# Side-chain replacements in a nanobody designed against NifZ

The target was the nitrogen fixation protein NifZ, or possibly one domain of it. The site considered here consisted mostly of strands, with adjoining loops and a short helical stretch, and it mixed hydrophobic and charged residues.

Target sequence: MAYRVGDRVRAAQALGNGDRRIPQGRAGRVLRVDEGLFRTTYAVEFAAGLLDDSAILTDLSEENLEPGDGW

The binder was a nanobody (VHH) of 125 residues with this starting sequence: QVQLVESGGGSVQAGGSLRLSCAASGRTDGLAAAAWFRQAPGKERENVAVIVLLSGSTYYAESVKGRFTISRDNAKNTVYLQMNSLKPEDTAVYYCAAVDWGFVTLGRPESYDYWGQGTQVTVSS

Predicted complex (target, then binder):
């Protein structure tokens, strides 16, 4: 398990779809870790940016996130 | 399915206080966020406050910061809006909203799937 609840993370790439997206590098905090039979997924609360509001994204994989140390 | 019922609206003089309640029923254990929105006649619906249900994080519109407090009682599946120092500009229909997990832009009404019927708040000068 790469991340735990409360960990500070960043989006490793742009996340979401064309109308609803979080840009690469956006800071966030892990809200929940969902351990499934075949994969672990994450829910993350991302901070507001200059052009958008705060957002919660779910069903994220480890590859969608990177450590947020130093922010 | 989630059903939301607001209560606590009414008329109050400027400077007064009201507490709104939003009781949730149905499959509430999957909700990610709850929020209060308001709409005055001739204006667009605007976010007032949001609570992220798992973390307890709260967010407020600038026009209500320091005066309004969103909170919750998990045992009662109820979200509250404590409104202090009310102004005539706060007059509106207040709506409770909630959303399941997924992509949620917290201040946008289109992110919310479940809505109450609304409760009128009228603040007279």
């Amino acid at each position: 398990m790469a991340y735990r609840v409360g960990d500070r993370v960043r989006a490793a790439q742009a996340l979401g779809n064309g109308d609803r997206r979080i840009p690469q590098g956006r800071a966030g905090r892990v809200l929940r870790v969902d351990e499934g039979l075949f994969r672990t997924t994450y829910a993350v609360e991302f901070a507001a940016g200059l052009l958008d509001d705060s957002a919660i994204l779910t069903d994220l994989s480890e590859e969608n996130l990177e450590p947020g140390d130093g922010w | 399915q989630v059903q939301l019922v607001e209560s606590g609206g009414g008329s109050v003089q400027a400077g007064g206080s009201l507490r709104l309640s939003c009781a949730a029923s149905g499959r509430t254990d999957g909700l990610a966020a709850a929020a209060w929105f308001r709409q005055a006649p001739g204006k667009e619906r605007e976010n007032v406050a949001v609570i992220v249900l798992l973390s307890g994080s709260t967010y407020y519109a600038e026009s209500v910061k320091g005066r309004f407090t969103i909170s919750r009682d998990n045992a009662k599946n109820t979200v509250y809006l404590q409104m202090n120092s009310l102004k005539p500009e706060d007059t509106a229909v207040y709506y409770c909203a909630a959303v399941d997990w997924g992509f949620v832009t917290l201040g946008r009404p289109e992110s919310y799937d479940y809505w109450g019927q609304g409760t009128q708040v009228t603040v007279s000068s």

All structures and outcomes here came from computation, and none was measured in an assay. Residues are numbered sequentially along each chain, not by an antibody scheme. Each mutant was built on, and compared with, the best design so far, called the template. The starting design could not be placed on the target with confidence.

## 1. Leu106→Ser

Introducing Leu106→Ser in CDR3 was predicted to lower binding to the target. The replacement exchanged a hydrophobic side chain for a small polar one, but neither design had a reliable pose, so contacts could not explain the decline. Leu106 was kept.

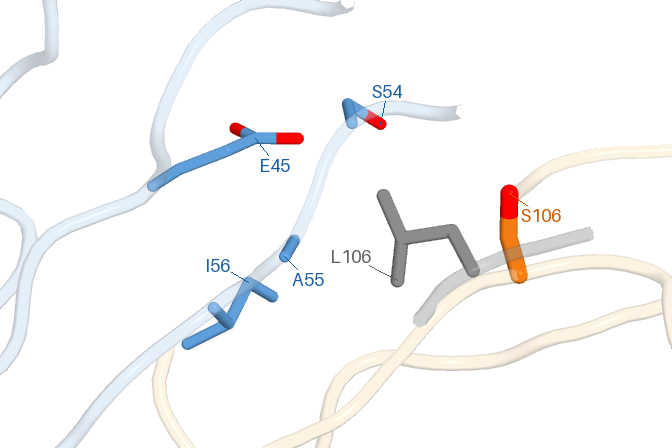
Leu106→Ser near target Ser54, Ala55 and Ile56, with the old side chain gray, the new one orange and the target's residues blue. Dashes in these pictures mark polar contacts in a single prediction; the description keeps to bonds found in a majority of the models.

## 2. Trp101→Phe

Trp101→Phe in CDR3 likely favored complex formation, according to the prediction. A credible pose now emerged, with Phe101 lying against target Arg32, Ala43, Ile56 and Thr58. The smaller ring may have fitted where the indole could not, although the earlier design offered no contacts for comparison. This mutant became the template.

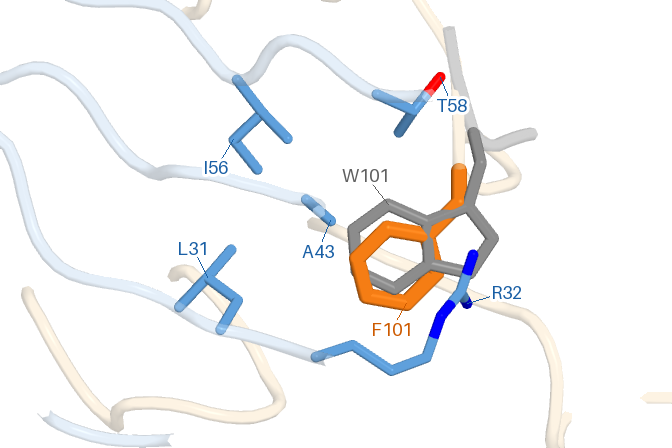
Trp101→Phe with target Arg32, Ala43, Ile56 and Thr58.

## 3. Val104→Ile

Were the binder to take on Val104→Ile in CDR3, the expected result would be essentially no change in binding. Both residues formed a backbone-to-backbone hydrogen bond with target Ile56, and isoleucine also rested against that residue. The position seemed to contribute mainly through its backbone, which either β-branched residue could present. Val104 stayed.

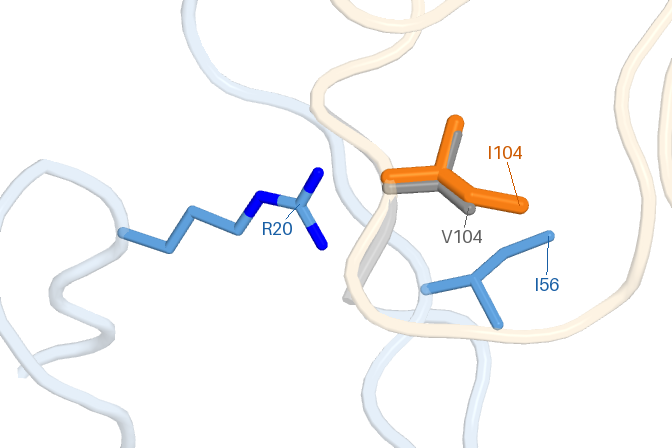
Val104→Ile with target Arg20 and Ile56.

## 4. Thr105→Phe

Judged against the template, Thr105→Phe in CDR3 conferred improved predicted binding. Threonine had only grazed target Arg20, Asp52, Ser54 and Ala55, whereas phenylalanine settled against Arg20, Arg21, Ile22 and Ala55. Arginine's long aliphatic stem can join such residues in a nonpolar surface, which the larger side chain probably covered better.

Binder Leu106 also gained contact with target Ala55, while binder Arg108 came close to the like charge of target Arg20. Phe105 was carried forward.

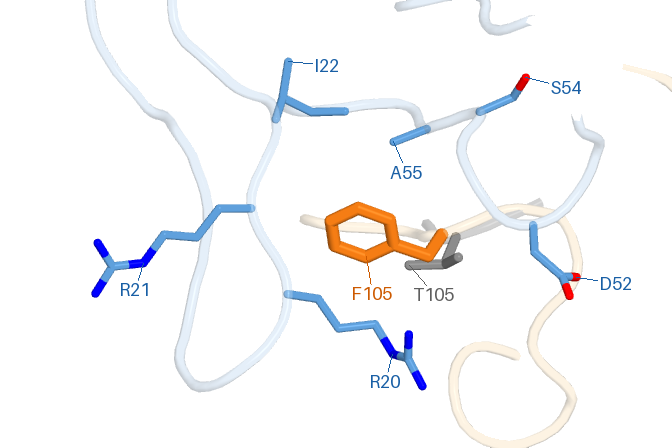
Thr105→Phe with target Arg20, Arg21, Ile22 and Ala55.

## 5. Ala32→Arg/Tyr59→Asn

The effect of Ala32→Arg/Tyr59→Asn on computed binding was a large reduction, and the pose became uncertain. In the template, Ala32 of CDR1 had brushed target Ile56, while Tyr59 of CDR2 hydrogen-bonded to target Glu45 and leaned on Leu51 and Ser54. Arginine may have crowded the interface, or asparagine may have fallen short of tyrosine's partners. The two effects could not be separated, and neither replacement was kept.

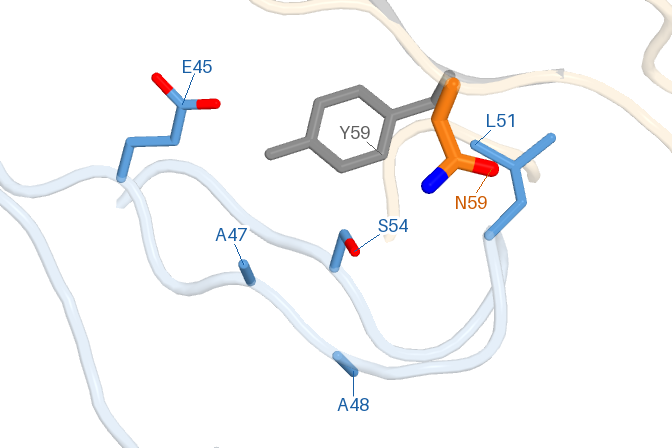
Tyr59→Asn, laid onto the template's pose, with target Glu45, Leu51 and Ser54.

## 6. Tyr59→Met

Introducing Tyr59→Met was predicted to leave binding intact. Methionine gave up the hydrogen bond to target Glu45 and the packing against Leu51, retaining just a light touch on Ser54. Tyrosine's contacts therefore appeared dispensable in this template, a reminder that a visible hydrogen bond need not contribute much. With nothing gained, Tyr59 remained.

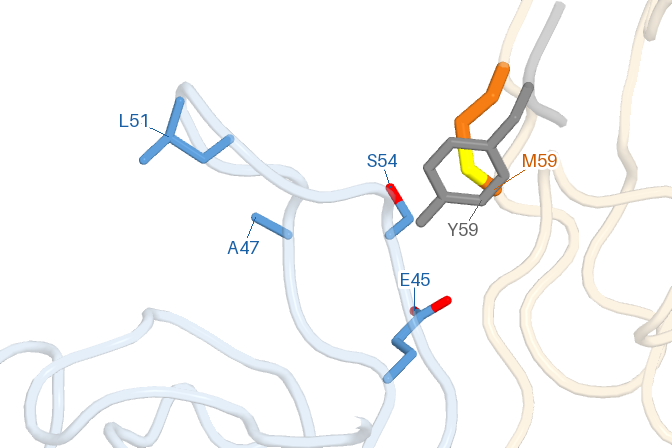
Tyr59→Met with target Glu45, Leu51 and Ser54.

## 7. Phe105→Asp

In the model, Phe105→Asp strongly disfavored complex formation. The ring's contacts with target Arg20, Arg21, Ile22 and Ala55 gave way to an unresolved pose. Nearby arginines might seem to invite an acid, but the result suggested that this patch rewarded nonpolar cover more than charge pairing. Phe105 was retained.

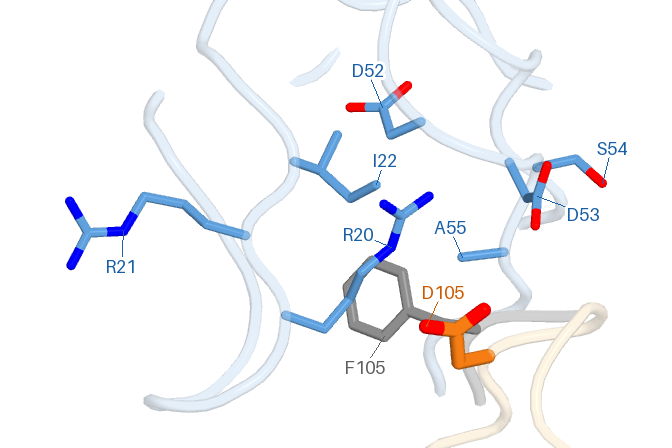
Phe105→Asp with target Arg20, Arg21, Ile22 and Asp52.

## 8. Ala33→Phe

Were the binder to take on Ala33→Phe in CDR1, the predicted result would be a large loss of binding. Alanine had made no consistent target contact, yet the mutant had no dependable pose. Lost contacts at this position could not explain that; perhaps the bulky ring disturbed the nanobody's own loops. The template was unchanged.

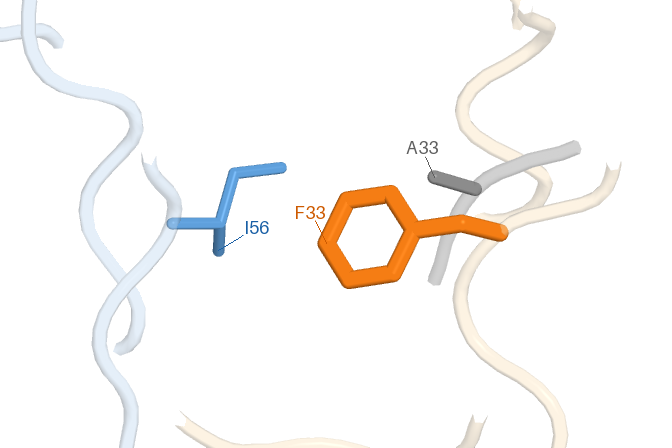
Ala33→Phe with target Ile56.

## 9. Gly102→Tyr/Phe105→Asp

Judged against the template, Gly102→Tyr/Phe105→Asp conferred greatly diminished predicted binding, with no trustworthy pose. Gly102 of CDR3 had skimmed target Ile56, Leu57 and Thr58, and Phe105 had covered the patch around Ile22. Asp105 had already been very damaging alone, so this mutant showed only that Tyr102 did not rescue it. Both were discarded.

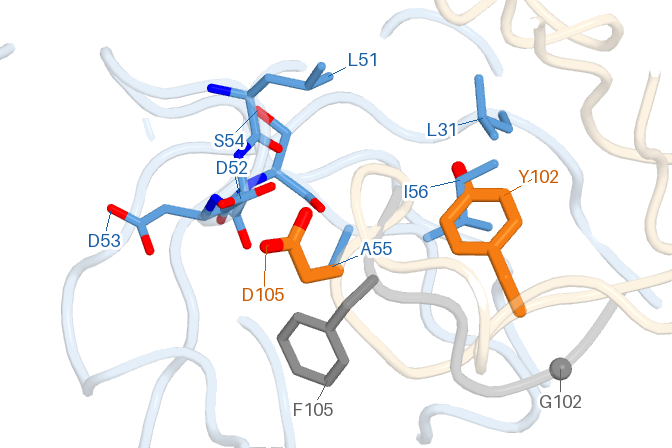
Gly102→Tyr/Phe105→Asp, laid onto the template's pose, with target Asp52, Ser54, Ala55 and Ile56.

## 10. Phe105→Leu

The effect of Phe105→Leu on modelled binding was neutral. Leucine kept the contact with target Arg20 but not those with Arg21, Ile22 and Ala55. Elsewhere, binder Phe101 lost contact with target Ala43, while binder Arg108 no longer sat close to the charge of target Arg20, which may have offset the losses. A sizeable hydrophobic side chain apparently sufficed without being aromatic. Phe105 stayed in the template.

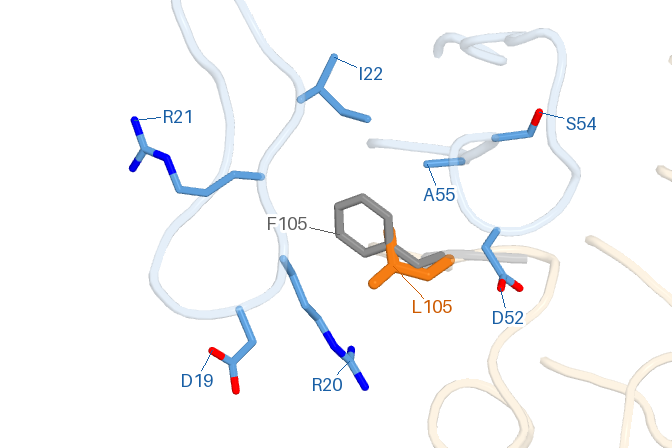
Phe105→Leu with target Arg20, Arg21, Ile22 and Ala55.

## 11. Leu106→Asn

Introducing Leu106→Asn was predicted to lower binding sharply, and the complex could no longer be modelled with confidence. Leucine had formed a backbone-to-backbone hydrogen bond with target Ser54 and nestled against Ser54, Ala55 and Ile56. Asparagine is similar in size but polar, so this result and the earlier serine both suggested a need for hydrophobic character. Leu106 was kept.

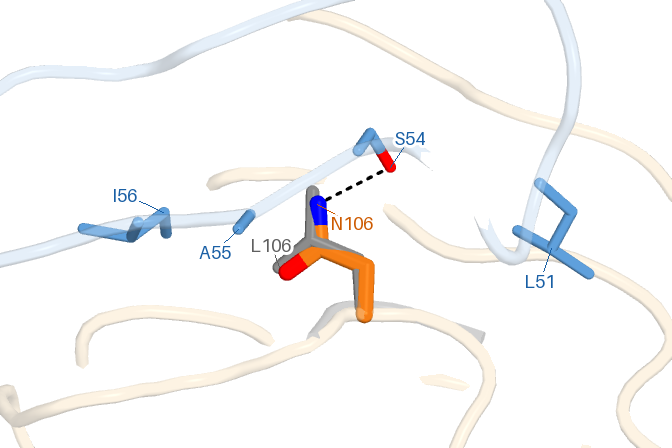
Leu106→Asn with target Leu51, Ser54, Ala55 and Ile56.

## 12. Arg108→Pro

Arg108→Pro in CDR3 likely favored complex formation in the computed comparison. Arginine had lain against target Arg20, bringing positive charges together, and proline preserved the contact without the charge. Relief of repulsion was the simplest explanation, though proline may also have stiffened the loop. This mutant became the template.

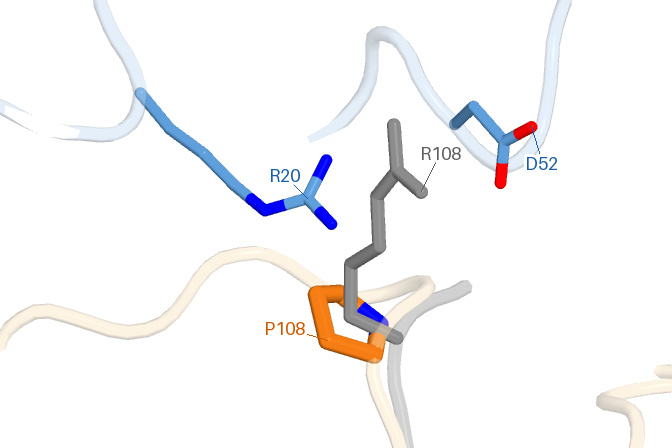
Arg108→Pro with target Arg20 and Asp52.

## 13. Gly56→Asp

Were the binder to take on Gly56→Asp in CDR2, no real change in binding would be expected. Neither residue made lasting contact with the target, so the added charge probably faced solvent. The replacement was not adopted at this step.

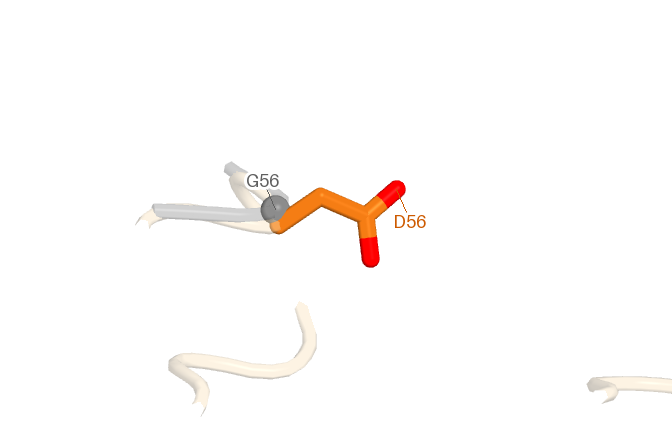
Gly56→Asp, with no target residue close enough to be drawn.

## 14. Phe103→Ile

Judged against the template, Phe103→Ile in CDR3 conferred improved predicted binding. Phenylalanine had contacted target Gly16 and Leu57, and isoleucine kept only Leu57. Binder Phe101 also lost its packing against target Ile56, as did binder Leu106 against target Ala55 and Ile56.

These contacts did not account for the gain. One possibility was that a β-branched residue better suited an extended backbone running alongside the target's strand. Ile103 was carried forward.

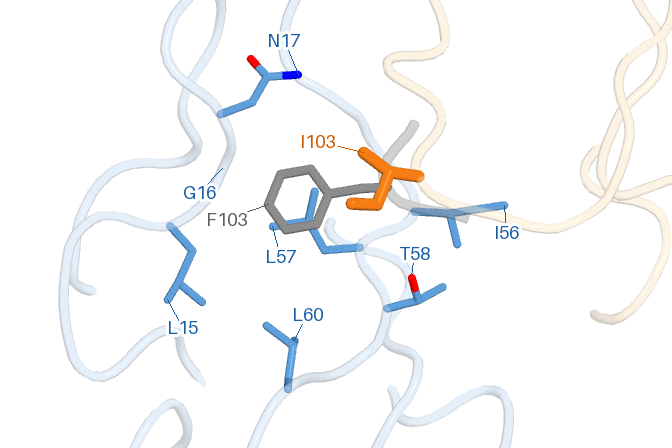
Phe103→Ile with target Gly16, Asn17 and Leu57.

## 15. Gly56→Asp/Phe101→Glu

The effect of Gly56→Asp/Phe101→Glu on predicted binding was an improvement. Binder position 56 still had no steady partner. Phe101 had rested on target Arg32, Ala43 and Thr58, whereas Glu101 formed a salt bridge with Arg32 and stayed against Thr58. Binder Gly102 gained backbone hydrogen bonds to target Thr58, and binder Ser55 met target Leu31, although binder Phe105 lost a contact with target Leu57.

Because Asp56 alone had been neutral on an earlier template, Glu101 and its charge pairing were the more plausible cause, but that replacement was never tested alone. Both entered the template.

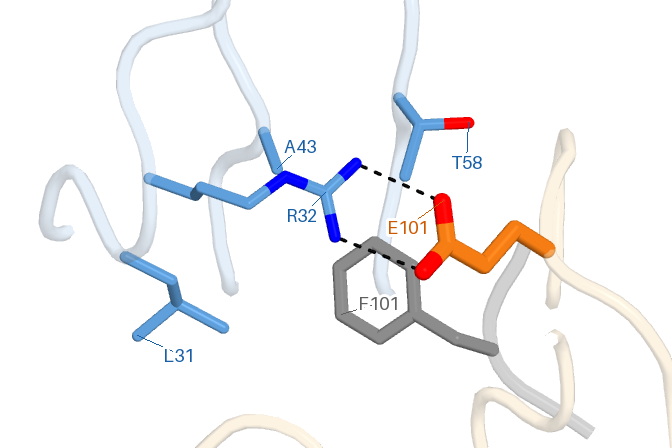
Phe101→Glu with target Arg32, Ala43 and Thr58.

## 16. Gly102→Ser/Phe105→Ile

Introducing Gly102→Ser/Phe105→Ile was predicted to lower binding substantially. Serine lost glycine's hydrogen bonds to target Thr58 and made only glancing contact with Ile56, Leu57 and Thr58. Isoleucine reached just Arg20 in the patch that phenylalanine had covered.

Leu105 had shed the same contacts without penalty, which cast suspicion on Ser102. However, isoleucine branches differently from leucine, and neither replacement was isolated. The template stood.

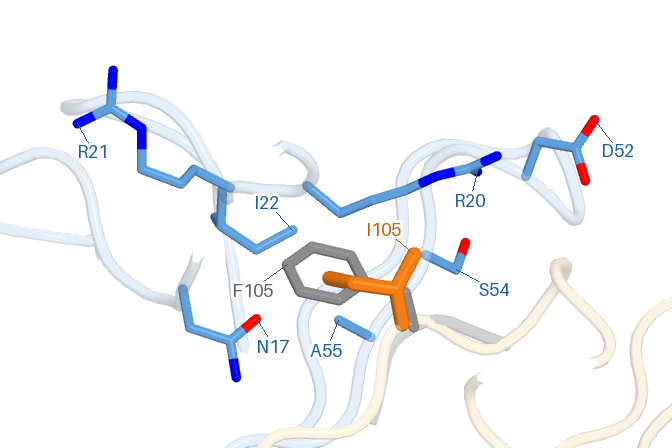
Phe105→Ile with target Arg20, Arg21, Ile22 and Ala55.

## 17. Leu106→His

Leu106→His strongly disfavored complex formation in the prediction. Leucine had held its backbone hydrogen bond and packing with target Ser54, but the histidine mutant had no well-defined pose. Like serine and asparagine, histidine is polar, again suggesting that a hydrophobic residue helped seat this part of the loop. Leu106 was retained.

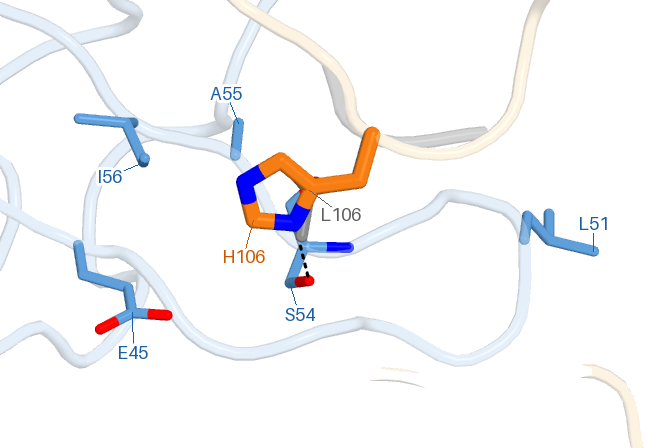
Leu106→His with target Leu51, Ser54, Ala55 and Ile56.

## The best design and what the target favors

The best design was mutant 15, which differed from the start by Gly56→Asp/Trp101→Glu/Phe103→Ile/Thr105→Phe/Arg108→Pro. It had a confidently modelled interface and far better predicted binding than the starting design.

Final sequence: QVQLVESGGGSVQAGGSLRLSCAASGRTDGLAAAAWFRQAPGKERENVAVIVLLSDSTYYAESVKGRFTISRDNAKNTVYLQMNSLKPEDTAVYYCAAVDEGIVFLGPPESYDYWGQGTQVTVSS

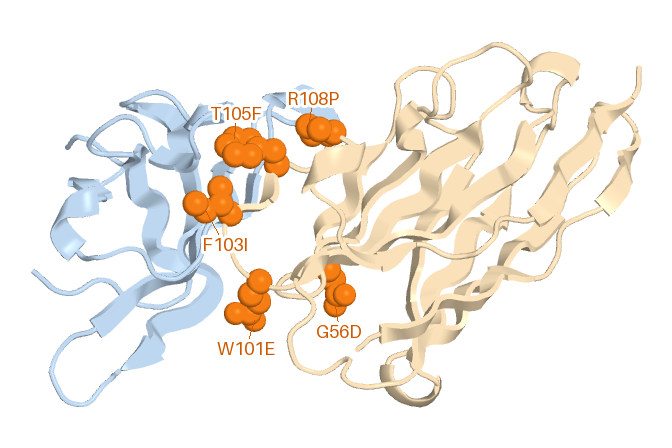
The whole final complex, with the target pale blue, the binder pale orange and the side chains that differ from the start as orange spheres.

The predictions favored a CDR3 that paired with the target like an extra strand, with the backbones of binder Gly102, Val104 and Leu106 hydrogen-bonded to target Thr58, Ile56 and Ser54, respectively. Beside it, binder Ser55, Ser57 and Tyr59 hydrogen-bonded to target Glu45, and binder Asn47, Val50 and Tyr59 lay against target Leu51. Of these supporting residues only Tyr59 was varied, and it tolerated methionine.

Along CDR3, the preferred design placed glutamate at 101 opposite target Arg32, glycine at 102, and isoleucine at 103 against target Gly16, Asn17 and Leu57. Position 104 accepted valine or isoleucine. Position 105 favored phenylalanine or leucine near target Arg20, 106 favored leucine, and 108 favored uncharged proline over arginine beside that same Arg20.

The predictions argued against tryptophan at binder position 101, aspartate at 105, polar residues at 106 and a bulky ring at 33. Replacing binder Gly102 or Ala32 also looked risky, although those changes were seen only in combination with others.